Interviewer: The target is a Cyanophyceae protein containing a lactate/malate dehydrogenase C-terminal domain, with this sequence: MKVAPQVTALQAQAAANVFLSDILGDRFTADQAKISATNDVWEVPVILTYPLIGSVGQVGEILVSKTSEVVVSHTPIEEMKQSGQSLYEAHRDEIQAAFS

The starting binder is a nanobody: EVKLVESGGGLVQPGGSLRLSCAASGFTVSSYLMGWYRQTPGKQRDLVADISTSGSIRYGDSVKGRFTISRDNTKNTVYLQMNSLKPEDTAVYYCAAIDFSKDFDIYWGQGTQVTVSS

Computed backbone of the complex, before any changes:
Amino acid sequence: MKVAPQVTALQAQAAANVFLSDILGDRFTADQAKISATNDVWEVPVILTYPLIGSVGQVGEILVSKTSEVVVSHTPIEEMKQSGQSLYEAHRDEIQAAFS
Amino acid sequence: EVKLVESGGGLVQPGGSLRLSCAASGFTVSSYLMGWYRQTPGKQRDLVADISTSGSIRYGDSVKGRFTISRDNTKNTVYLQMNSLKPEDTAVYYCAAIDFSKDFDIYWGQGTQVTVSS
């Protein structure tokens, strides 16, 4: 019986980034994947980022299957946008300071 | 293509008034966080005012009470009414738009010069 190849943390992060680039923009990026408490999916944080600033904060997460590299669940897109807007508004002085 | 065009800058005496306009194309201003920033040479851009998608308004401390931001959705334009102008208000004024509905990128206009001098 063949052992199915396991999806690595880096592969899960890459899959999440492909998903994000299709649905959102480059400001939303995948952070380091973590194994779930149930040990069956990768939990991939989604962060809002800007050049020169880096991470502004987490807006959600994407769950990636350990066996198939498929996104099995994610924070609702509109919820991630709402969280992203709130983060931007809370940090806009810092973001503004990066433009000079 | 997102495009922002500022107008209304110029030379004005202290105590005078100007109204800046930011005409937007390629998007609807009500769907974006719209703002005015200003910059003097060699310095970072400072927030002057912004207006959120819900209509909440924020001002920089140095302009509060003197400047008013407004949005006209029918003309797809954002305004900055500047009253009681001071020499320290001299700067290039930039319109900015942040797309919270899509990519969260920051879009800038080319700027308009405001000079407050006697």

How does it sit?

Designer: All structures and binding effects here are computed, and only experiments could confirm them. In the binder's CDR3 loop, F104 nestles among target R27, F28, L48, K81, G84 and Q85, while D105 pairs with target R27. Binder I98 and F100 lie against target Y88. In CDR2, D50 and R58 form salt bridges with target R92 and D93, respectively. This is our reference until a design improves on it.

Interviewer: Does D50P/T53D/R58W make it a weaker binder?

Designer: Yes, far weaker in the prediction. Both CDR2 salt bridges lose their binder partners, while T53 only grazes target Q85 to begin with. Proline may also distort its strand, but no reliable pose emerges, so the blame cannot be assigned.

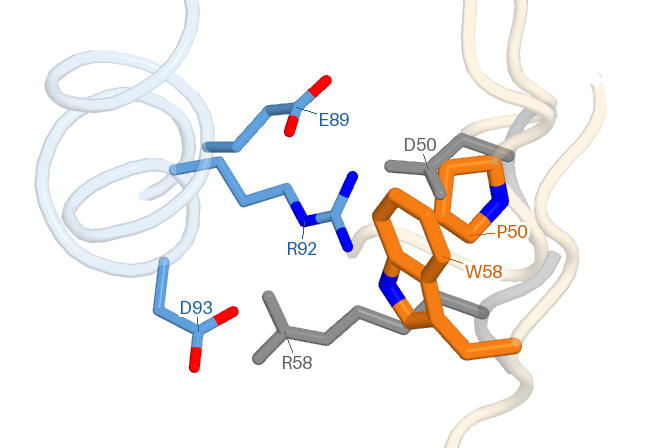
R58W and D50P overlaid on the reference pose near target E89, R92 and D93, with old side chains gray, new ones orange and target residues blue. Throughout, dashed lines are the polar contacts of just the one model drawn; a bond that most other predictions lack is treated as absent in the text.

Interviewer: After D50G/T53V/S101Y, how well does it bind?

Designer: Probably less well than before. Glycine cannot replace D50's salt bridge to target R92, and tyrosine adds bulk where S101 makes a backbone hydrogen bond with target K81. Either could hurt, though the new placement is uncertain.

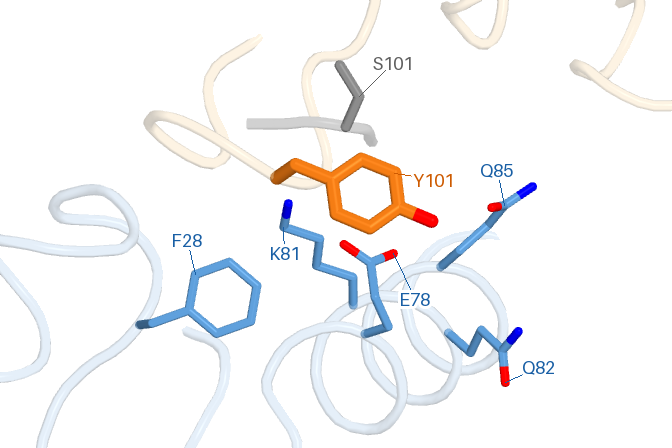
S101Y overlaid on the reference pose near target F28, K81 and Q85.

Interviewer: Might L33E/K102R weaken binding?

Designer: Not weaker, just equivalent, as modelled. In CDR1, L33 only brushes target Y88 and R92. Glutamate gains a salt bridge to that arginine but sits near target E89, so attraction and repulsion may cancel. Binder position 102 stays peripheral. Neither edit is kept.

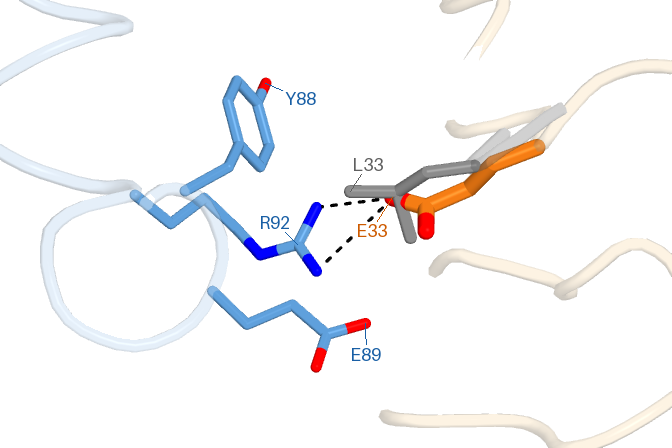
L33E beside target Y88, E89 and R92.

Interviewer: Does I98M/S101D damage the interface?

Designer: No, binding likely holds. Methionine rests on target Y88 as isoleucine does. Aspartate keeps the backbone hydrogen bond to target K81 and adds a salt bridge with it, yet no net benefit shows. The reference stays.

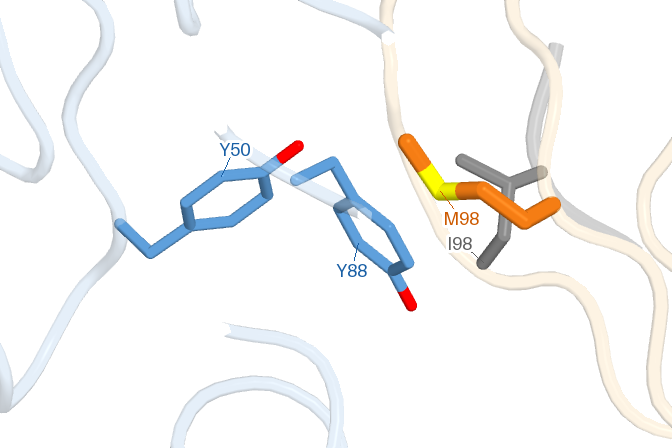
I98M beside target Y50 and Y88.

Interviewer: Does I98V/F104A/D105T make a better or a worse binder?

Designer: A worse one is predicted, with no dependable pose. Alanine cannot fill the space of F104's ring, and threonine lacks the charge to pair with target R27. Those losses seem likelier causes than trimming I98 against target Y88.

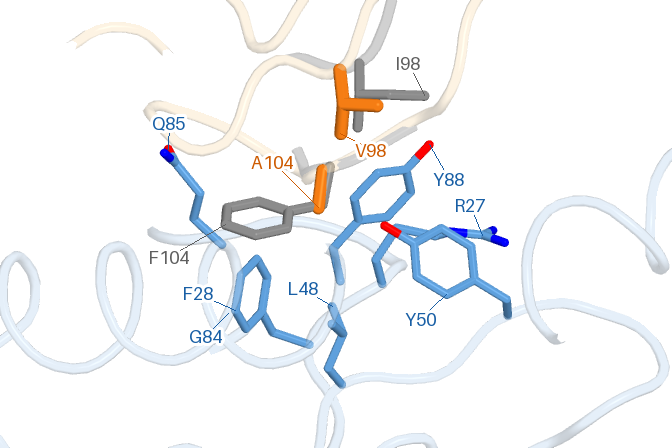
F104A and I98V among target R27, F28, L48, Y50 and Y88.

Interviewer: With I98V/K102R/D105E, is binding tightened or loosened?

Designer: Tightened, by the look of the model. Valine still meets target Y88, and R102 merely skims target L24. E105 keeps the salt bridge to target R27 and now also lies against that residue. Glutamate's extra reach may be what helps, but the edits arrive together. All three enter the new reference.

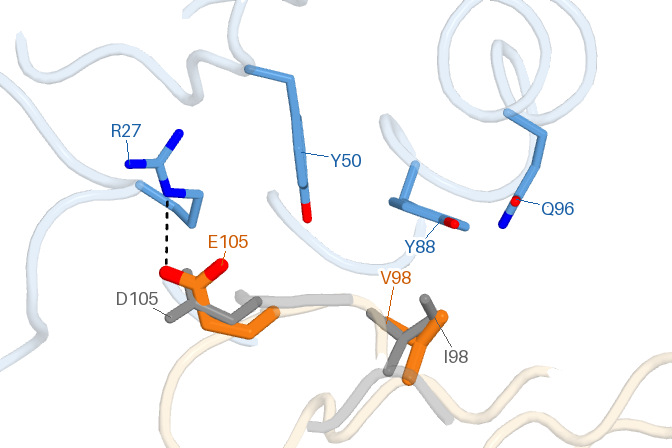
I98V and D105E with target R27, Y50, Y88 and Q96.

Interviewer: Does R58W alone make this a weaker binder?

Designer: No, a far stronger one is predicted. In the reference, R58 presses against target R92, positive charge beside positive charge. Tryptophan lies against both target R92 and D93, plausibly relieving repulsion while offering the arginine an aromatic face. The framework contacts shift too: binder R45 meets target F99 and binder L47 meets target R92, while binder Y37 loses its packing on target Q96.

This becomes the reference. It also suggests that the earlier design containing R58W suffers from its accompanying edits, although the backgrounds differ.

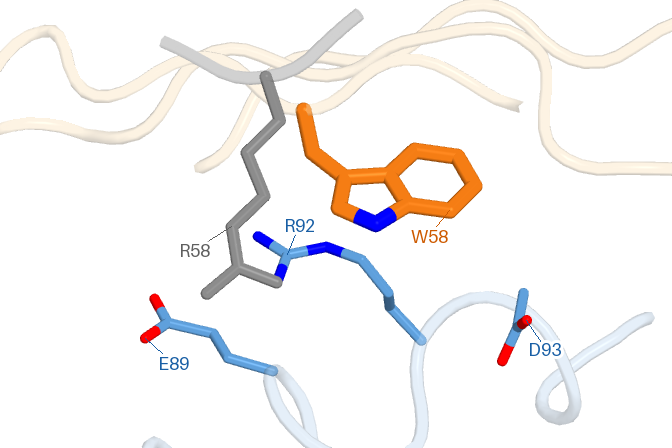
R58W beside target E89, R92 and D93.

Interviewer: How well does it bind after W58R/R102K/E105D?

Designer: Probably much less well. These reversals leave only I98V in place. D105 still pairs with target R27 and K102 is marginal, but R58 again puts like charge beside target R92. Given the effect of R58W alone, position 58 is the main suspect.

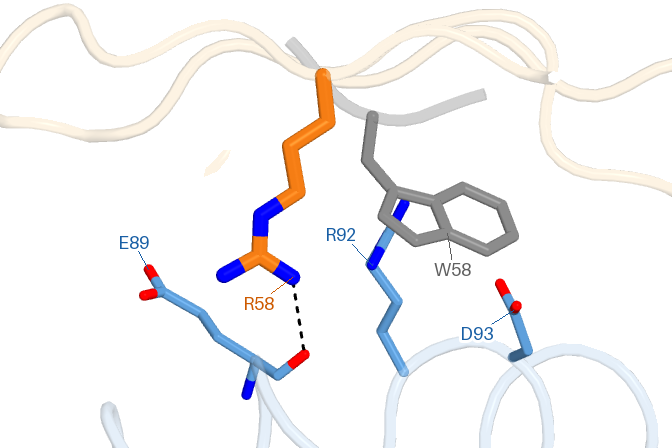
W58R beside target E89, R92 and D93.

Interviewer: Might S101D/E105F/I106L weaken it?

Designer: Yes, the prediction is a much weaker binder, without a settled pose. Phenylalanine removes the charge that pairs with target R27, and leucine reshapes a side chain that rests on target Y50 in the reference. S101D, by target K81, is tolerated in an earlier design, which points tentatively to the other two.

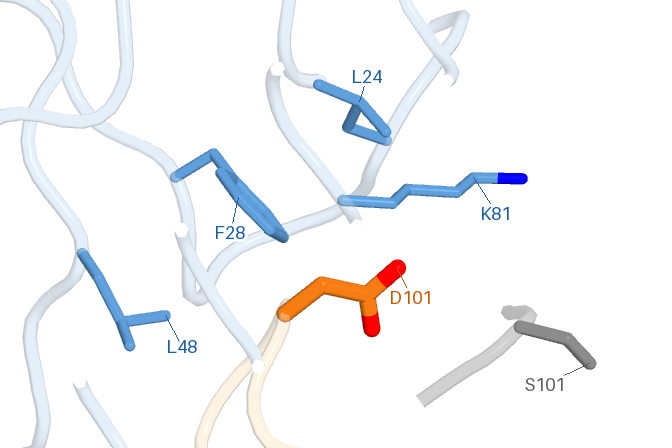
S101D overlaid on the reference pose near target L24, F28, L48 and K81.

Interviewer: Does F100I/F104L harm the interface?

Designer: Yes, binding likely suffers badly. F100 covers target Q85 and Y88, and F104 fills the hollow by target F28 and L48. Both replacements are hydrophobic, so ring size and flatness may matter at one or both sites. The pose is too uncertain to say which.

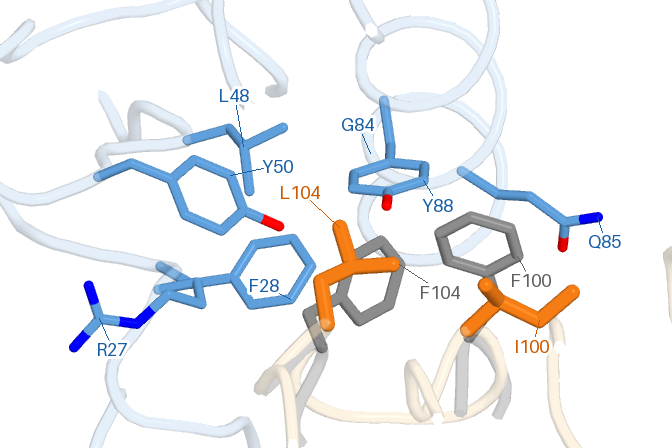
F104L and F100I among target F28, L48, Q85 and Y88.

Interviewer: Is the binder better or worse with W58E?

Designer: Far worse, by computation. An acid might seem a natural partner for target R92, but glutamate hardly reaches it, and tryptophan's packing on target R92 and D93 disappears. Binder R45 also loses target F99. This site appears to reward broad contact more than opposite charge.

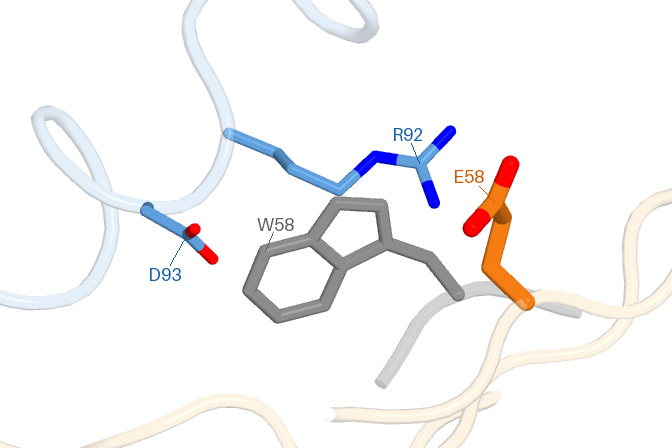
W58E beside target R92 and D93.

Interviewer: Does F104A/E105T tighten or loosen binding?

Designer: It loosens it greatly, going by the model, which finds no convincing placement. The ring and the acid both contact target R27 in the reference, and both go. This echoes the earlier design with alanine and threonine here, again without separating their effects.

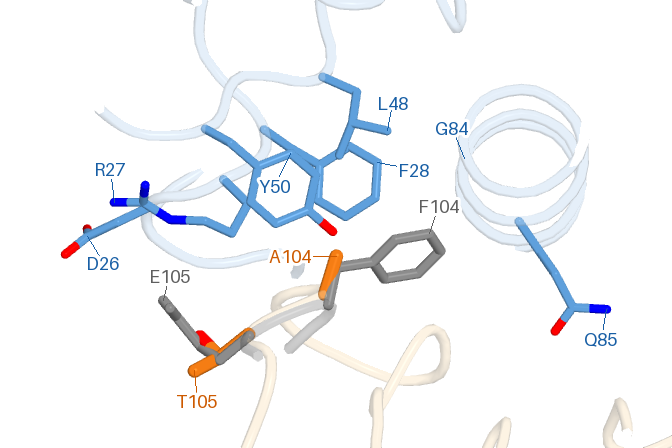
F104A and E105T among target D26, R27, F28, L48 and Y50.

Interviewer: Does W58L/F100R/S101V give a weaker binder?

Designer: Yes, it is expected to be far weaker. Aromatic faces vanish from beside target R92 and Y88, and a branched side chain arrives near target K81. Lost packing is a reasonable guess, but there is no trustworthy pose to check it against.

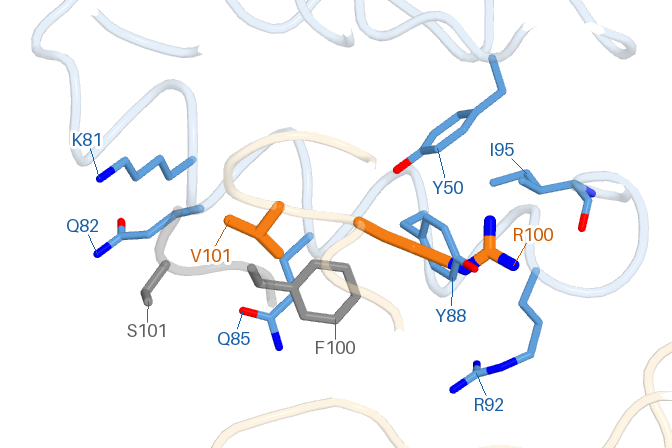
F100R and S101V overlaid on the reference pose near target K81, Q85, Y88 and R92.

Interviewer: After W58Y/E105L, how does binding fare?

Designer: Probably far worse than before, and the pose is unresolved. Tyrosine offers target R92 a smaller ring, while leucine cannot form a salt bridge with target R27. Whether tyrosine alone would serve remains open.

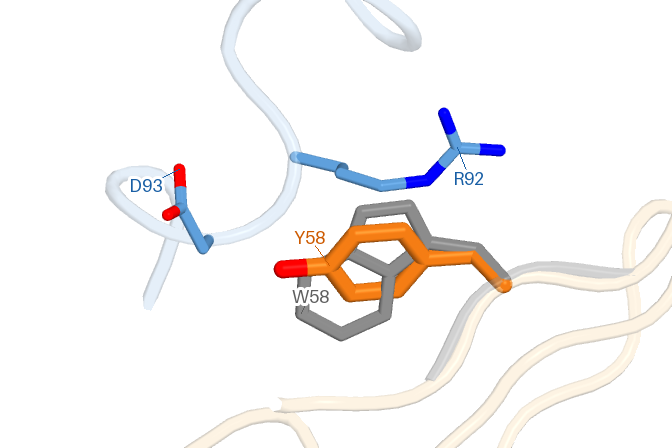
W58Y overlaid on the reference pose near target R92 and D93.

Interviewer: Might D103H/F104Q/E105W make it weaker?

Designer: Yes, much weaker as predicted, with no clear binding arrangement. D103 only grazes target L24 and R27, so I suspect the other edits more. Glutamine puts a polar group where the ring meets target F28 and L48, and tryptophan replaces the acid facing target R27.

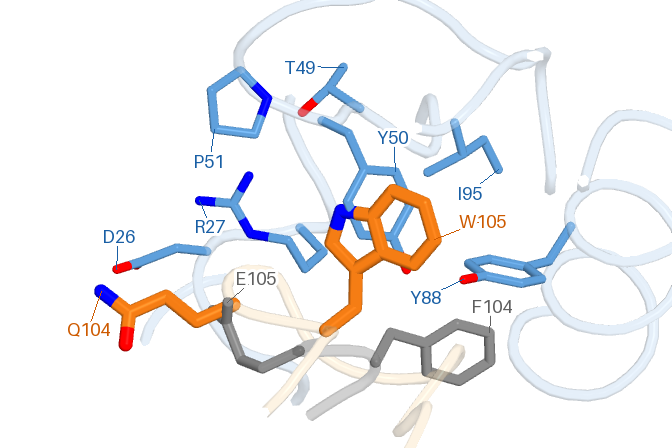
F104Q and E105W overlaid on the reference pose near target D26, R27, Y50 and Y88.

Interviewer: Does M34V/S54D damage the interface?

Designer: No, it likely benefits binding. Neither position, in CDR1 and CDR2 respectively, holds a consistent target contact before or after. Nearby, binder L33 moves its packing from target Y88 to E89, and binder S52 gains a hydrogen bond to that glutamate. Binder Y37 regains target Q96, while binder W108 loses target A97. The loops may settle differently, but direct contacts do not explain the gain. Both edits are kept.

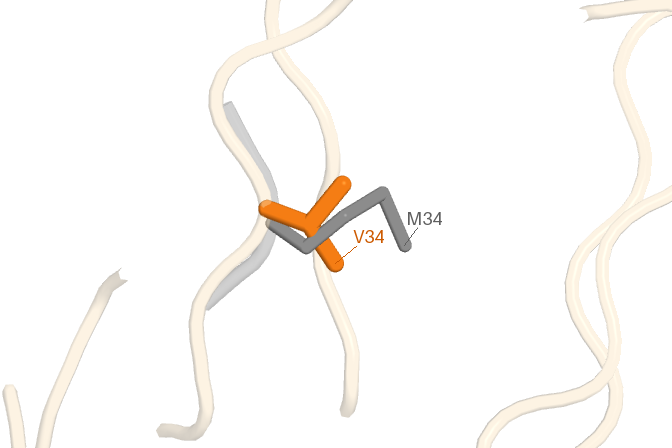
M34V, with no target residue close enough to draw.

Interviewer: Which design is best overall?

Designer: The one carrying M34V/S54D/R58W/I98V/K102R/D105E: EVKLVESGGGLVQPGGSLRLSCAASGFTVSSYLVGWYRQTPGKQRDLVADISTDGSIWYGDSVKGRFTISRDNTKNTVYLQMNSLKPEDTAVYYCAAVDFSRDFEIYWGQGTQVTVSS

It is predicted to bind far better than the starting design, with moderate confidence in its interface.

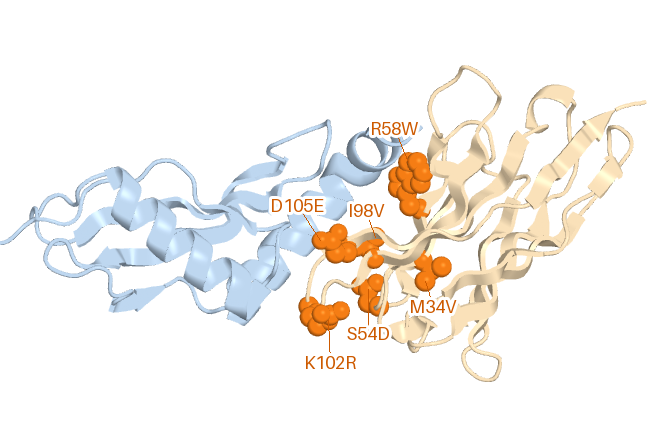
The final complex, with the target pale blue, the binder pale orange and side chains that differ from the start as orange spheres.

Interviewer: What does this target want from a binder?

Designer: The predictions favor aromatic packing supported by salt bridges. The clearest case is tryptophan at binder position 58 against target R92, where arginine and glutamate both fare much worse. From combined edits, they also favor binder F104 by target F28 and L48, binder F100 over target Q85 and Y88, binder D50 paired with target R92, and an acid at 105, perhaps preferably glutamate, facing target R27.

Binder position 98 accepts several hydrophobic side chains against target Y88, and binder V34 with D54 may help indirectly. The predictions argue against shrinking the rings, removing the acids at 50 or 105, or placing positive charge beside target R92. An extra salt bridge elsewhere need not bring any gain.